# Nanobody replacements against a cupin barrel protein

The target was the Cupin 2 conserved barrel domain protein from Odoribacter.

Target sequence: MKPENIFAQIAEAGEEEQFDLLFKSPNCRIDRIVSSGHSSPKGFWYDQENDEFILLIQGEATLEFEDRKVTLKKGDYLHIPKNCKHRLDSTSIEPVCVWLCVFDIE

Starting nanobody, numbered sequentially along the chain: QLQLVESGGGLVQAGGSMRLSCAASGSTFSDNRGWHRQAPGKQRELVAAITRSSTYYDDSVKGRFTISRDNTKNTVYLQMNSLKVEDTAVYYCARFLSLFIYAGGYWGQGTQVTVSS

This is the structural model for those sequences.
């Protein structure tokens, strides 16, 4: 086995976020996501039955919940409970946002 | 595991209509679904998306396309009206993860839509 680096192979910014599966087991999925100015469309809400844990490794981002906005800075993490409506309000372009996301799955 | 199967594509004259279907089987990890399309020589682009509480449409299709869901059949549909030659592409159904709707989802095999003048 050899170590890999979460900052490796970050592609040039495009229309889409970059999405890489890092680890998957029967009950857990871990992804790296790279975003650069990407955001959820206005008024477009996610809610889903999975708990998720998000860690912002690099960059700055704002999440919106029904009743507040939450700003995340480098090193911040957050548990988003299942069925909690949320959206990605903004992500920084320089530096790009690098996320580690853990999803509880069945 | 999740499996997505697109159907309903084909040849249609400009101004016509077509309905795409995306049937899901297996895991129900995420109910978020989207339709992306890729024209020859172009990057894949998001066309429409649906969650339990929201829908999204790209400006190029808004008012002409409608995404909908039938949970009893685990199927998501894309109704495409007033089709234009520019809508010609392979259409992919995708599952997408929370917060992130453009890439990184699980993709179906795609269905060709060809709009002739």
């Amino acid at each position: 086995m050899k170590p890999e680096n979460i900052f490796a192979q970050i592609a040039e910014a495009g229309e889409e976020e970059q999405f890489d599966l890092l680890f998957k087991s029967p009950n857990c999925r871990i992804d790296r996501i790279v975003s650069s100015g990407h955001s959820s469309p206005k008024g477009f809400w996610y809610d889903q039955e999975n708990d998720e844990f998000i860690l912002l490794i690099q960059g700055e981002a704002t999440l919106e919940f029904e009743d507040r906005k939450v700003t995340l800075k480098k090193g911040d993490y957050l548990h988003i409970p299942k069925n909690c409506k949320h959206r990605l309000d903004s992500t920084s372009i320089e530096p790009v946002c690098v996320w580690l996301c853990v999803f509880d799955i069945e | 595991q999740l499996q997505l199967v697109e159907s309903g594509g084909g040849l249609v004259q400009a101004g016509g209509s077509m309905r795409l279907s995306c049937a899901a089987s297996g895991s129900t990890f995420s109910d978020n679904r989207g339709w992306h399309r890729q024209a020859p020589g172009k990057q894949r682009e998001l066309v429409a998306a649906i969650t339990r509480s929201s829908t999204y449409y790209d400006d190029s299709v808004k008012g002409r396309f409608t995404i909908s869901r039938d949970n009893t059949k685990n199927t998501v549909y894309l109704q495409m009206n007033s089709l234009k030659v520019e809508d010609t592409a392979v259409y992919y159904c995708a599952r997408f993860l929370s917060l992130f709707i453009y890439a990184g989802g699980y993709w179906g095999q795609g269905t060709q839509v060809t709009v002739s003048s």

Every structure and every shift in binding was a computed prediction, and none was checked by measurement.

## Leucine 99 to methionine

Checked in silico, leucine 99 to methionine in the binder's CDR3 looked like an upgrade on the starting design. Leucine had rested against target Ile54, Leu63 and His86. Methionine gave up Ile54 but reached Arg87 and Leu88, suggesting that a longer, flexible chain suited this largely hydrophobic pocket. This mutant became the baseline.

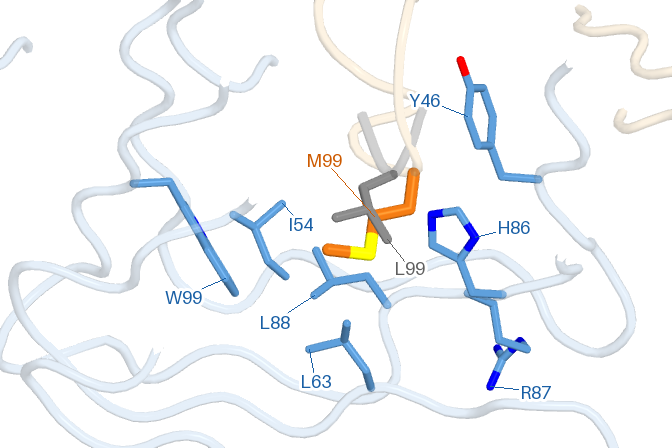
Leucine 99 to methionine near target Ile54, Leu63, His86 and Leu88, with the old side chain gray, the new one orange and target residues blue. Only one of the repeated predictions is pictured each time, with dashes for its possible hydrogen bonds; some don't hold up in repeat predictions, and the text doesn't count them.

## Isoleucine 101 to leucine

The binder with isoleucine 101 to leucine, in CDR3, was a weaker predicted hit than the baseline. Both isomers touched target Pro41 and Phe44, but nearby backbone hydrogen bonds to target Tyr46 and Glu17 disappeared. Isoleucine's branching may have helped shape the loop.

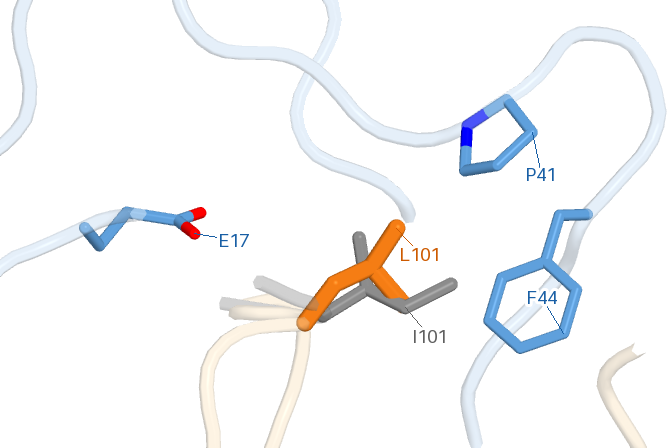
Isoleucine 101 to leucine beside target Glu17, Pro41 and Phe44.

## Asparagine 32 to aspartate, glycine 104 to alanine

By the model's reckoning, this double mutant bound more strongly than the baseline. In CDR1, Asp32 lost asparagine's hydrogen bonds and lay against target Tyr46 and Gln48. In CDR3, Ala104 only grazed target Phe19, as glycine had, but the loop's backbone gained hydrogen bonds to target Gln48 and Arg29. Neither replacement could be credited alone, and both were carried forward.

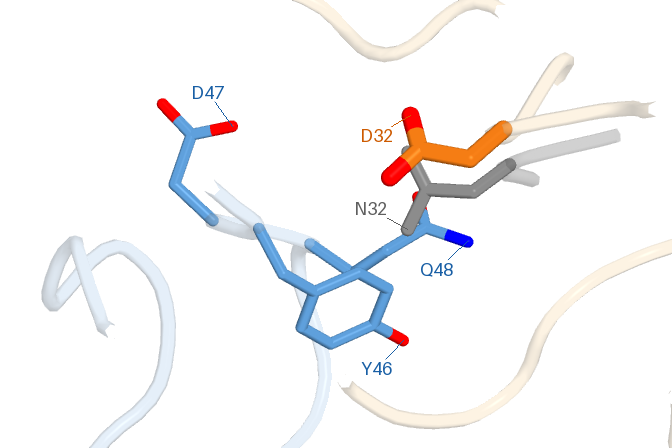
Asparagine 32 to aspartate beside target Tyr46, Asp47 and Gln48.

## Aspartate 32 to asparagine, arginine 52 to glycine, leucine 97 to glutamate

In silico, these three replacements looked like a wash. Removing Arg52 from CDR2 cost salt bridges to target Asp47 and Glu49. Meanwhile, Glu97 in CDR3 traded leucine's contacts with target Phe19 and Phe103 for a salt bridge to Arg29, and binder Asn32 bonded to the backbone of target Asp47. Gains and losses may have cancelled, and the baseline stayed.

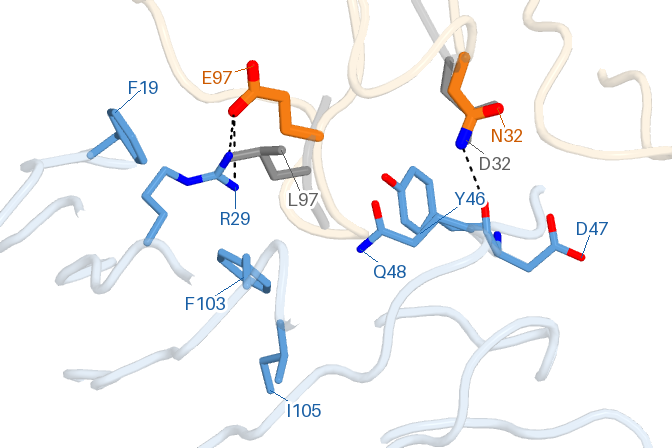
Leucine 97 to glutamate and aspartate 32 to asparagine, with target Arg29, Tyr46 and Asp47.

## Serine 98 to aspartate, methionine 99 to glycine

With this CDR3 pair, the binder was predicted to be a far weaker hit than the baseline. Serine's small, neutral side chain gave way to a negative charge beside target Glu52, while glycine lost methionine's packing against target Leu63, His86, Arg87 and Leu88. Repulsion and an emptied pocket were both plausible causes.

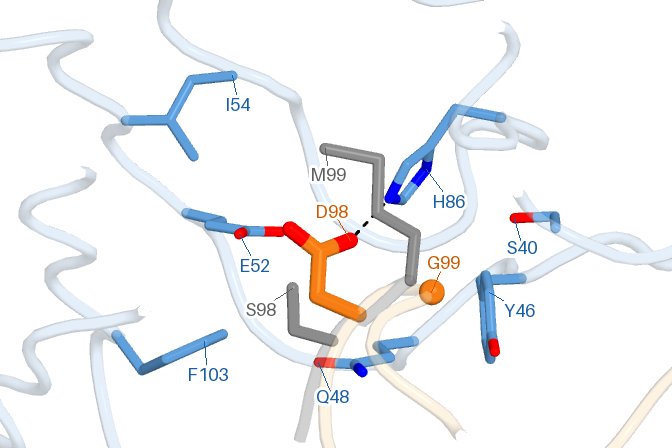
Serine 98 to aspartate and methionine 99 to glycine, with target Glu52, His86 and Phe103.

## Aspartate 31 to serine, aspartate 32 to lysine, methionine 99 to glycine

The model rated this triple mutant a far weaker binder than the baseline. In CDR1, Asp31 had lacked a steady partner, while Asp32 had touched target Tyr46 and Gln48. No reliable arrangement of the new complex emerged, so contacts could not explain the result, although binder Met99 had again been removed.

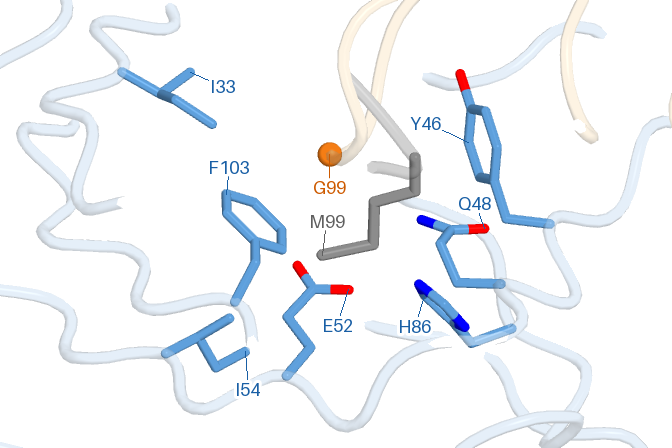
Methionine 99 to glycine, with target Glu52, Ile54 and His86.

## Serine 54 to tryptophan, leucine 97 to alanine, alanine 103 to tryptophan

Checked computationally, this set looked like a large downgrade. In CDR2, Trp54 bonded to target Asp47 but lost serine's hydrogen bonds to the target backbone at Gly43 and Trp45. In CDR3, Ala97 surrendered leucine's packing on target Phe19, Arg29 and Phe103. Binder Trp103 reached both phenylalanines, but the added bulk apparently did not compensate.

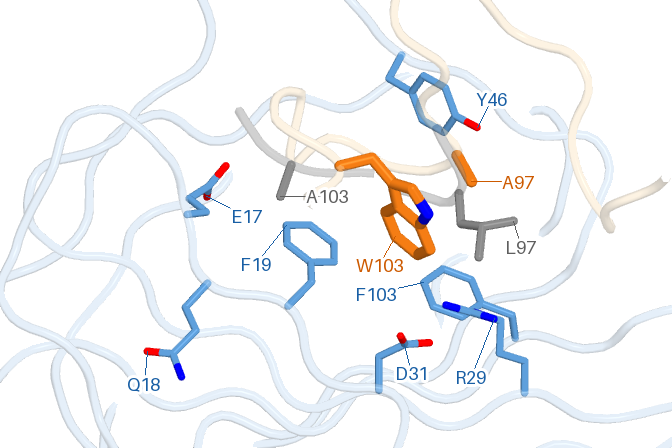
Leucine 97 to alanine and alanine 103 to tryptophan, with target Phe19, Arg29 and Phe103.

## Phenylalanine 100 to methionine

The binder with phenylalanine 100 to methionine was a far weaker predicted hit than the baseline. This CDR3 ring had nestled among target Glu17, Ile33, Leu88, Trp99 and Cys101, whereas methionine's side chain leaned on Phe19 instead. As a lone replacement, it gave good reason to infer that this pocket preferred a broad, rigid ring.

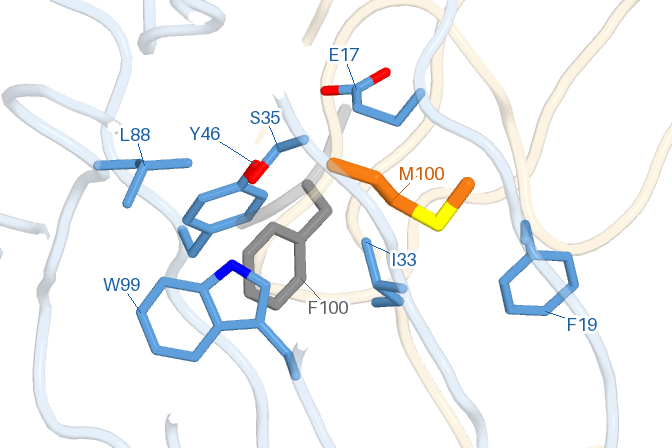
Phenylalanine 100 to methionine among target Phe19, Ile33, Leu88 and Trp99.

## Tyrosine 57 to aspartate

By the model's reckoning, the tyrosine 57 to aspartate mutant bound about as well as the baseline. Neither residue at this CDR2 position made steady contact with the target, which probably explained the tolerance. The replacement was not kept.

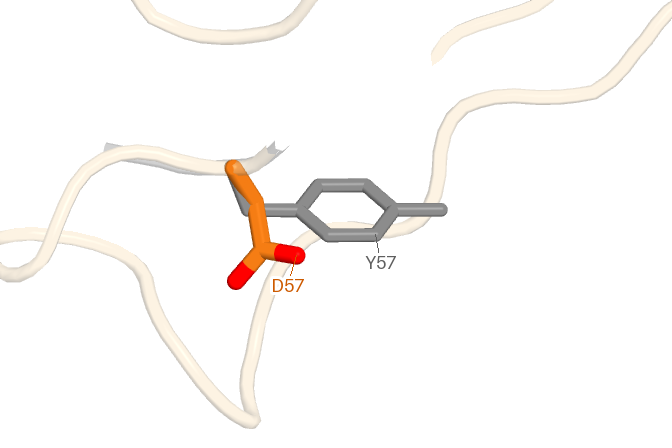
Tyrosine 57 to aspartate, with no target residue near enough to draw.

## Aspartate 32 to asparagine, phenylalanine 100 to valine, isoleucine 101 to leucine

In silico, this combination looked like a downgrade. Binder Val100 touched target Phe19 and Ile33 but no longer reached Leu88, Trp99 or Cys101. Binder Leu101 stayed on target Pro41 and Phe44 and added Tyr46, while binder Asn32 hydrogen-bonded to target Gln48. An underfilled pocket was a likely contributor, though Leu101 had also fared poorly alone.

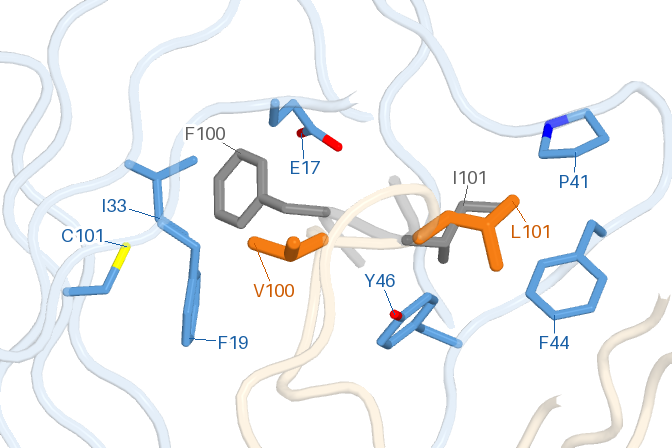
Phenylalanine 100 to valine and isoleucine 101 to leucine, with target Ile33, Pro41 and Phe44.

## Serine 27 to aspartate, aspartate 32 to leucine, tyrosine 56 to glutamine

Carrying these replacements, the binder was modelled as a far weaker hit than the baseline. In CDR1, Asp27 gained a salt bridge to target Lys24, and Leu32 kept target Tyr46 but lost Gln48. In CDR2, Gln56 lacked the ring that had covered target Pro41 and Phe44, and let go of the proline. The whole binder shifted, making blame hard to assign.

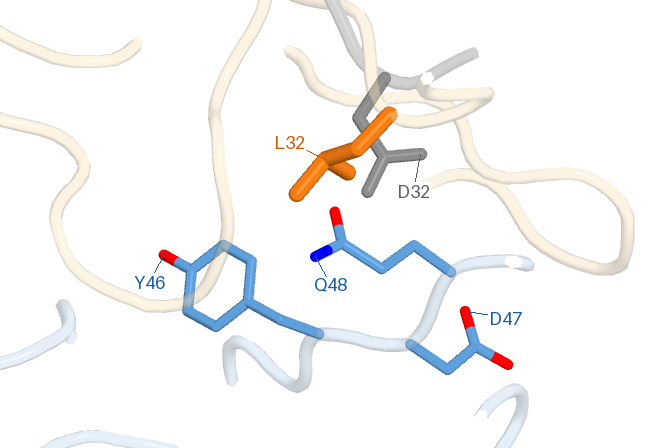
Aspartate 32 to leucine beside target Tyr46, Asp47 and Gln48.

## Aspartate 31 to glutamate, arginine 95 to tyrosine, phenylalanine 100 to leucine

The model judged this mutant a far weaker binder than the baseline. Binder Leu100 retained target Ile33, Leu88 and Trp99 but lost Glu17 and Cys101. Glu31 in CDR1 brought like charge near target Glu49, and Tyr95 in CDR3 found no steady partner. The missing ring and the repulsion may both have mattered.

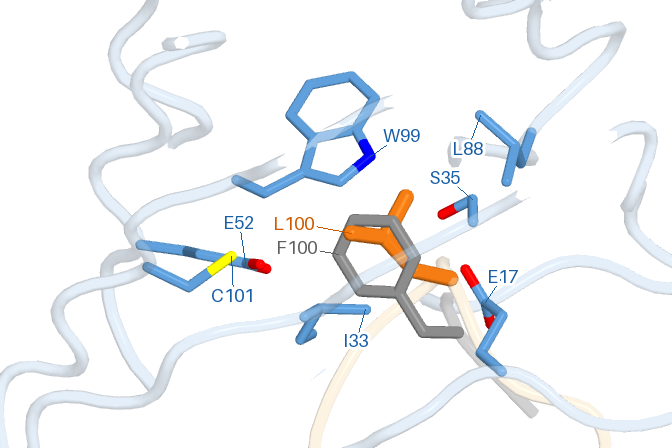
Phenylalanine 100 to leucine among target Ile33, Leu88, Trp99 and Cys101.

## Arginine 52 to glycine, phenylalanine 96 to isoleucine, methionine 99 to proline

Checked in silico, this trio looked like a steep downgrade. Binder Gly52 forfeited arginine's salt bridges. In CDR3, Ile96 settled on target Phe44 and Tyr46, while Pro99 lost target Leu63, Arg87 and Leu88, and the binder changed position. Because Gly52 had appeared in a neutral mutant, the CDR3 replacements seemed the likelier causes.

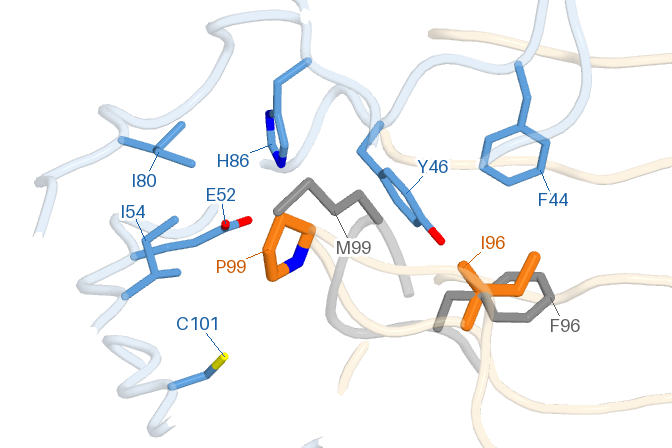
Methionine 99 to proline and phenylalanine 96 to isoleucine, with target Phe44, Tyr46 and His86.

## Serine 27 to lysine

The binder with serine 27 to lysine, in CDR1, was predicted to be comparable to the baseline. Serine had only brushed target Glu106, and lysine formed a salt bridge with it. An ion pair at the chain's end, probably exposed to water, may have been worth little. The baseline stood.

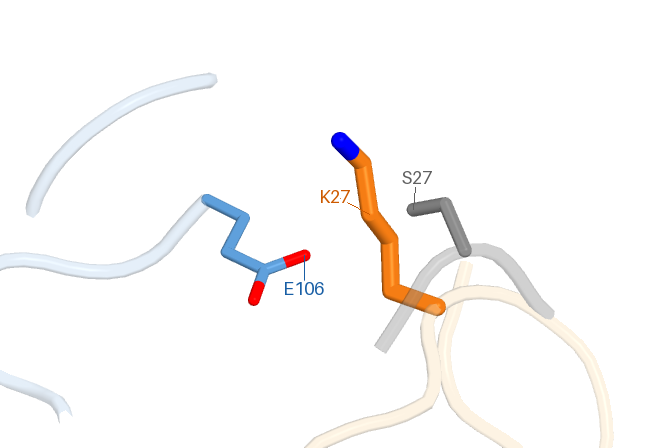
Serine 27 to lysine beside target Glu106.

## Leucine 97 to proline

By the model's reckoning, the leucine 97 to proline mutant was about as good a binder as the baseline. Proline kept target Phe19 and Phe103 but lost the Arg29 contact and a backbone hydrogen bond to Tyr46. New packing by binder Phe96 on target Phe44 and Tyr46 may have compensated. Proline was not carried forward.

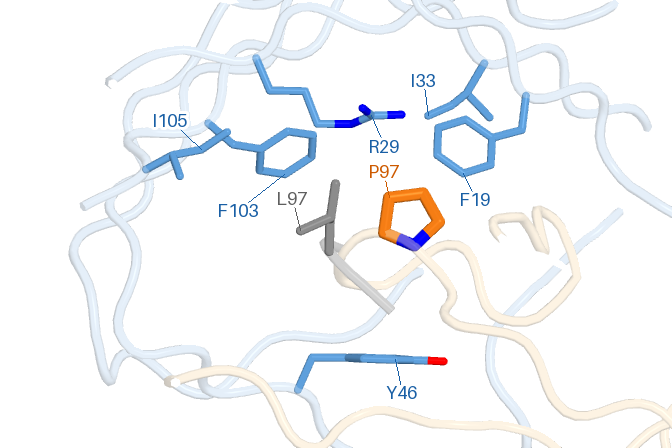
Leucine 97 to proline near target Phe19, Arg29, Tyr46 and Phe103.

## Aspartate 32 to asparagine, leucine 97 to glutamate, glycine 105 to aspartate

In silico, these replacements looked like an upgrade. In CDR3, Glu97 and Asp105 both formed salt bridges with target Arg29, where leucine had offered packing and glycine a backbone hydrogen bond. Both also touched target Phe19, while binder Asn32 stayed on target Tyr46. Pairing with the arginine plausibly outweighed the glutamate's closeness to target Asp31, though no replacement was isolated. All three entered the baseline.

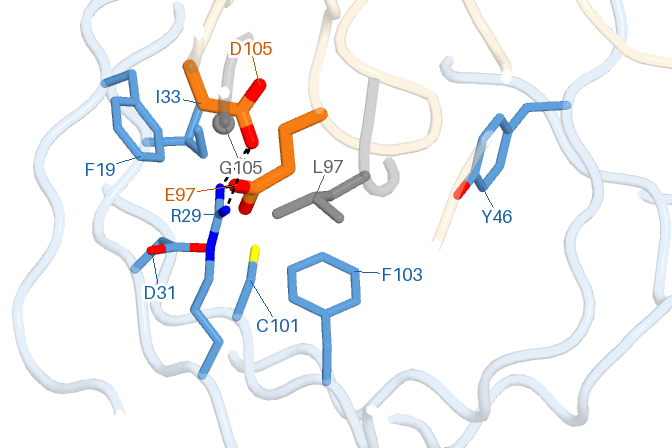
Leucine 97 to glutamate and glycine 105 to aspartate, with target Phe19, Arg29 and Asp31.

## Asparagine 32 to tryptophan, isoleucine 101 to threonine

With this pair, the binder was a far weaker predicted hit than the baseline. Binder Thr101 hydrogen-bonded to target Glu17 but lost isoleucine's contact with Phe44. In CDR1, Trp32 remained on target Tyr46, while its neighbor Phe29 came away from target Asn50, Phe103 and Ile105. Lost hydrophobic packing in either loop could have been responsible.

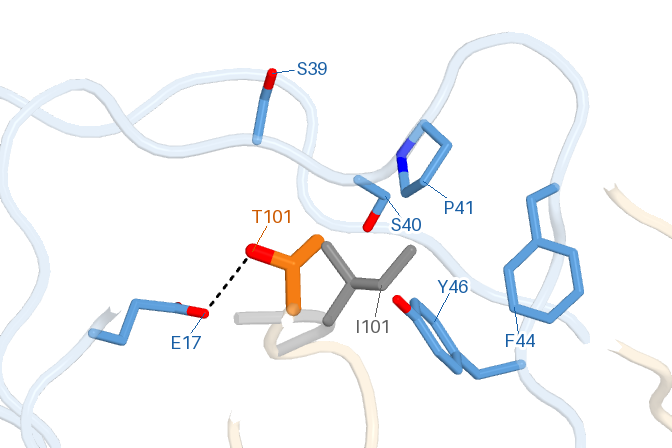
Isoleucine 101 to threonine near target Glu17, Pro41 and Phe44.

## Tyrosine 56 to lysine, glutamate 97 to glutamine

The model rated this double mutant a weaker binder than the baseline. Binder Gln97 hydrogen-bonded to target Asp31 but lost the salt bridge to Arg29. Binder Lys56 still touched target Pro41 and Phe44, though without an aromatic face. The result fitted a useful role for the charge at 97, the ring at 56, or both.

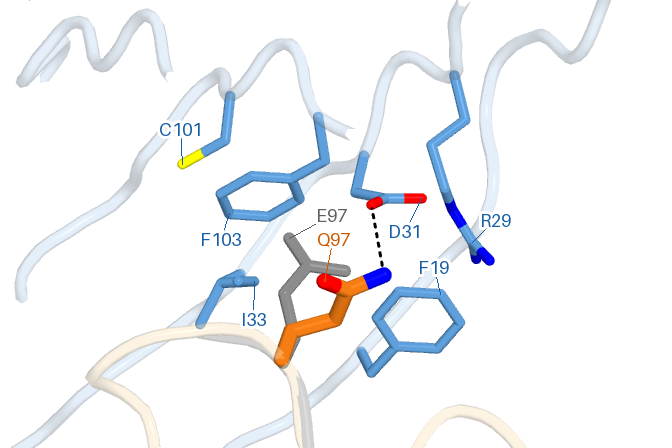
Glutamate 97 to glutamine near target Phe19, Arg29 and Asp31.

## The overall best and what the target favored

The best design carried leucine 97 to glutamate, leucine 99 to methionine, glycine 104 to alanine and glycine 105 to aspartate, with position 32 back at asparagine. It was predicted to bind far better than the start, with a confidently modelled interface.

Final sequence: QLQLVESGGGLVQAGGSMRLSCAASGSTFSDNRGWHRQAPGKQRELVAAITRSSTYYDDSVKGRFTISRDNTKNTVYLQMNSLKVEDTAVYYCARFESMFIYAADYWGQGTQVTVSS

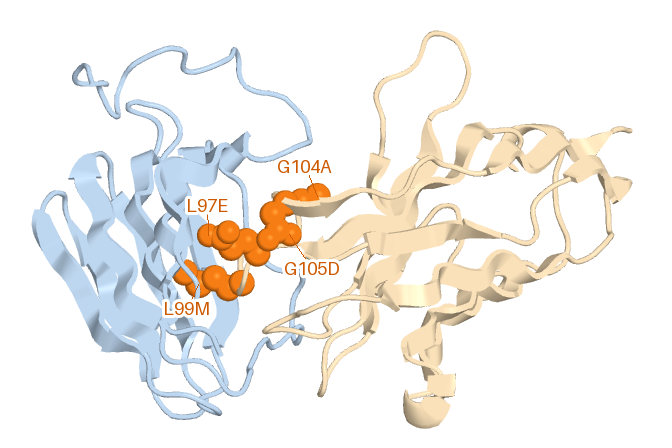
The whole final complex, with the target pale blue, the binder pale orange and side chains differing from the start as orange spheres.

The predictions favored a hydrophobic CDR3 at the heart of the interface. That meant flexible Met99 against target Leu63, His86 and Leu88, aromatic Phe100 among target Ile33, Trp99 and Cys101, and branched Ile101 on target Pro41 and Phe44. Around this core, they favored acidic residues at binder positions 97 and 105 together, facing target Arg29. With less certainty, they supported keeping binder Ser98 near target Glu52, binder Ser54 along the backbone of target Trp45, and binder Tyr56 over target Pro41 and Phe44.

The predictions argued against removing the ring at binder position 100 or exchanging the isoleucine at 101. Glycine or proline at 99, an acid at 98 and larger residues at 32 also fared badly, although only ever tested in combinations. Charges added at the periphery, at 27 or 57 alone, brought no predicted gain.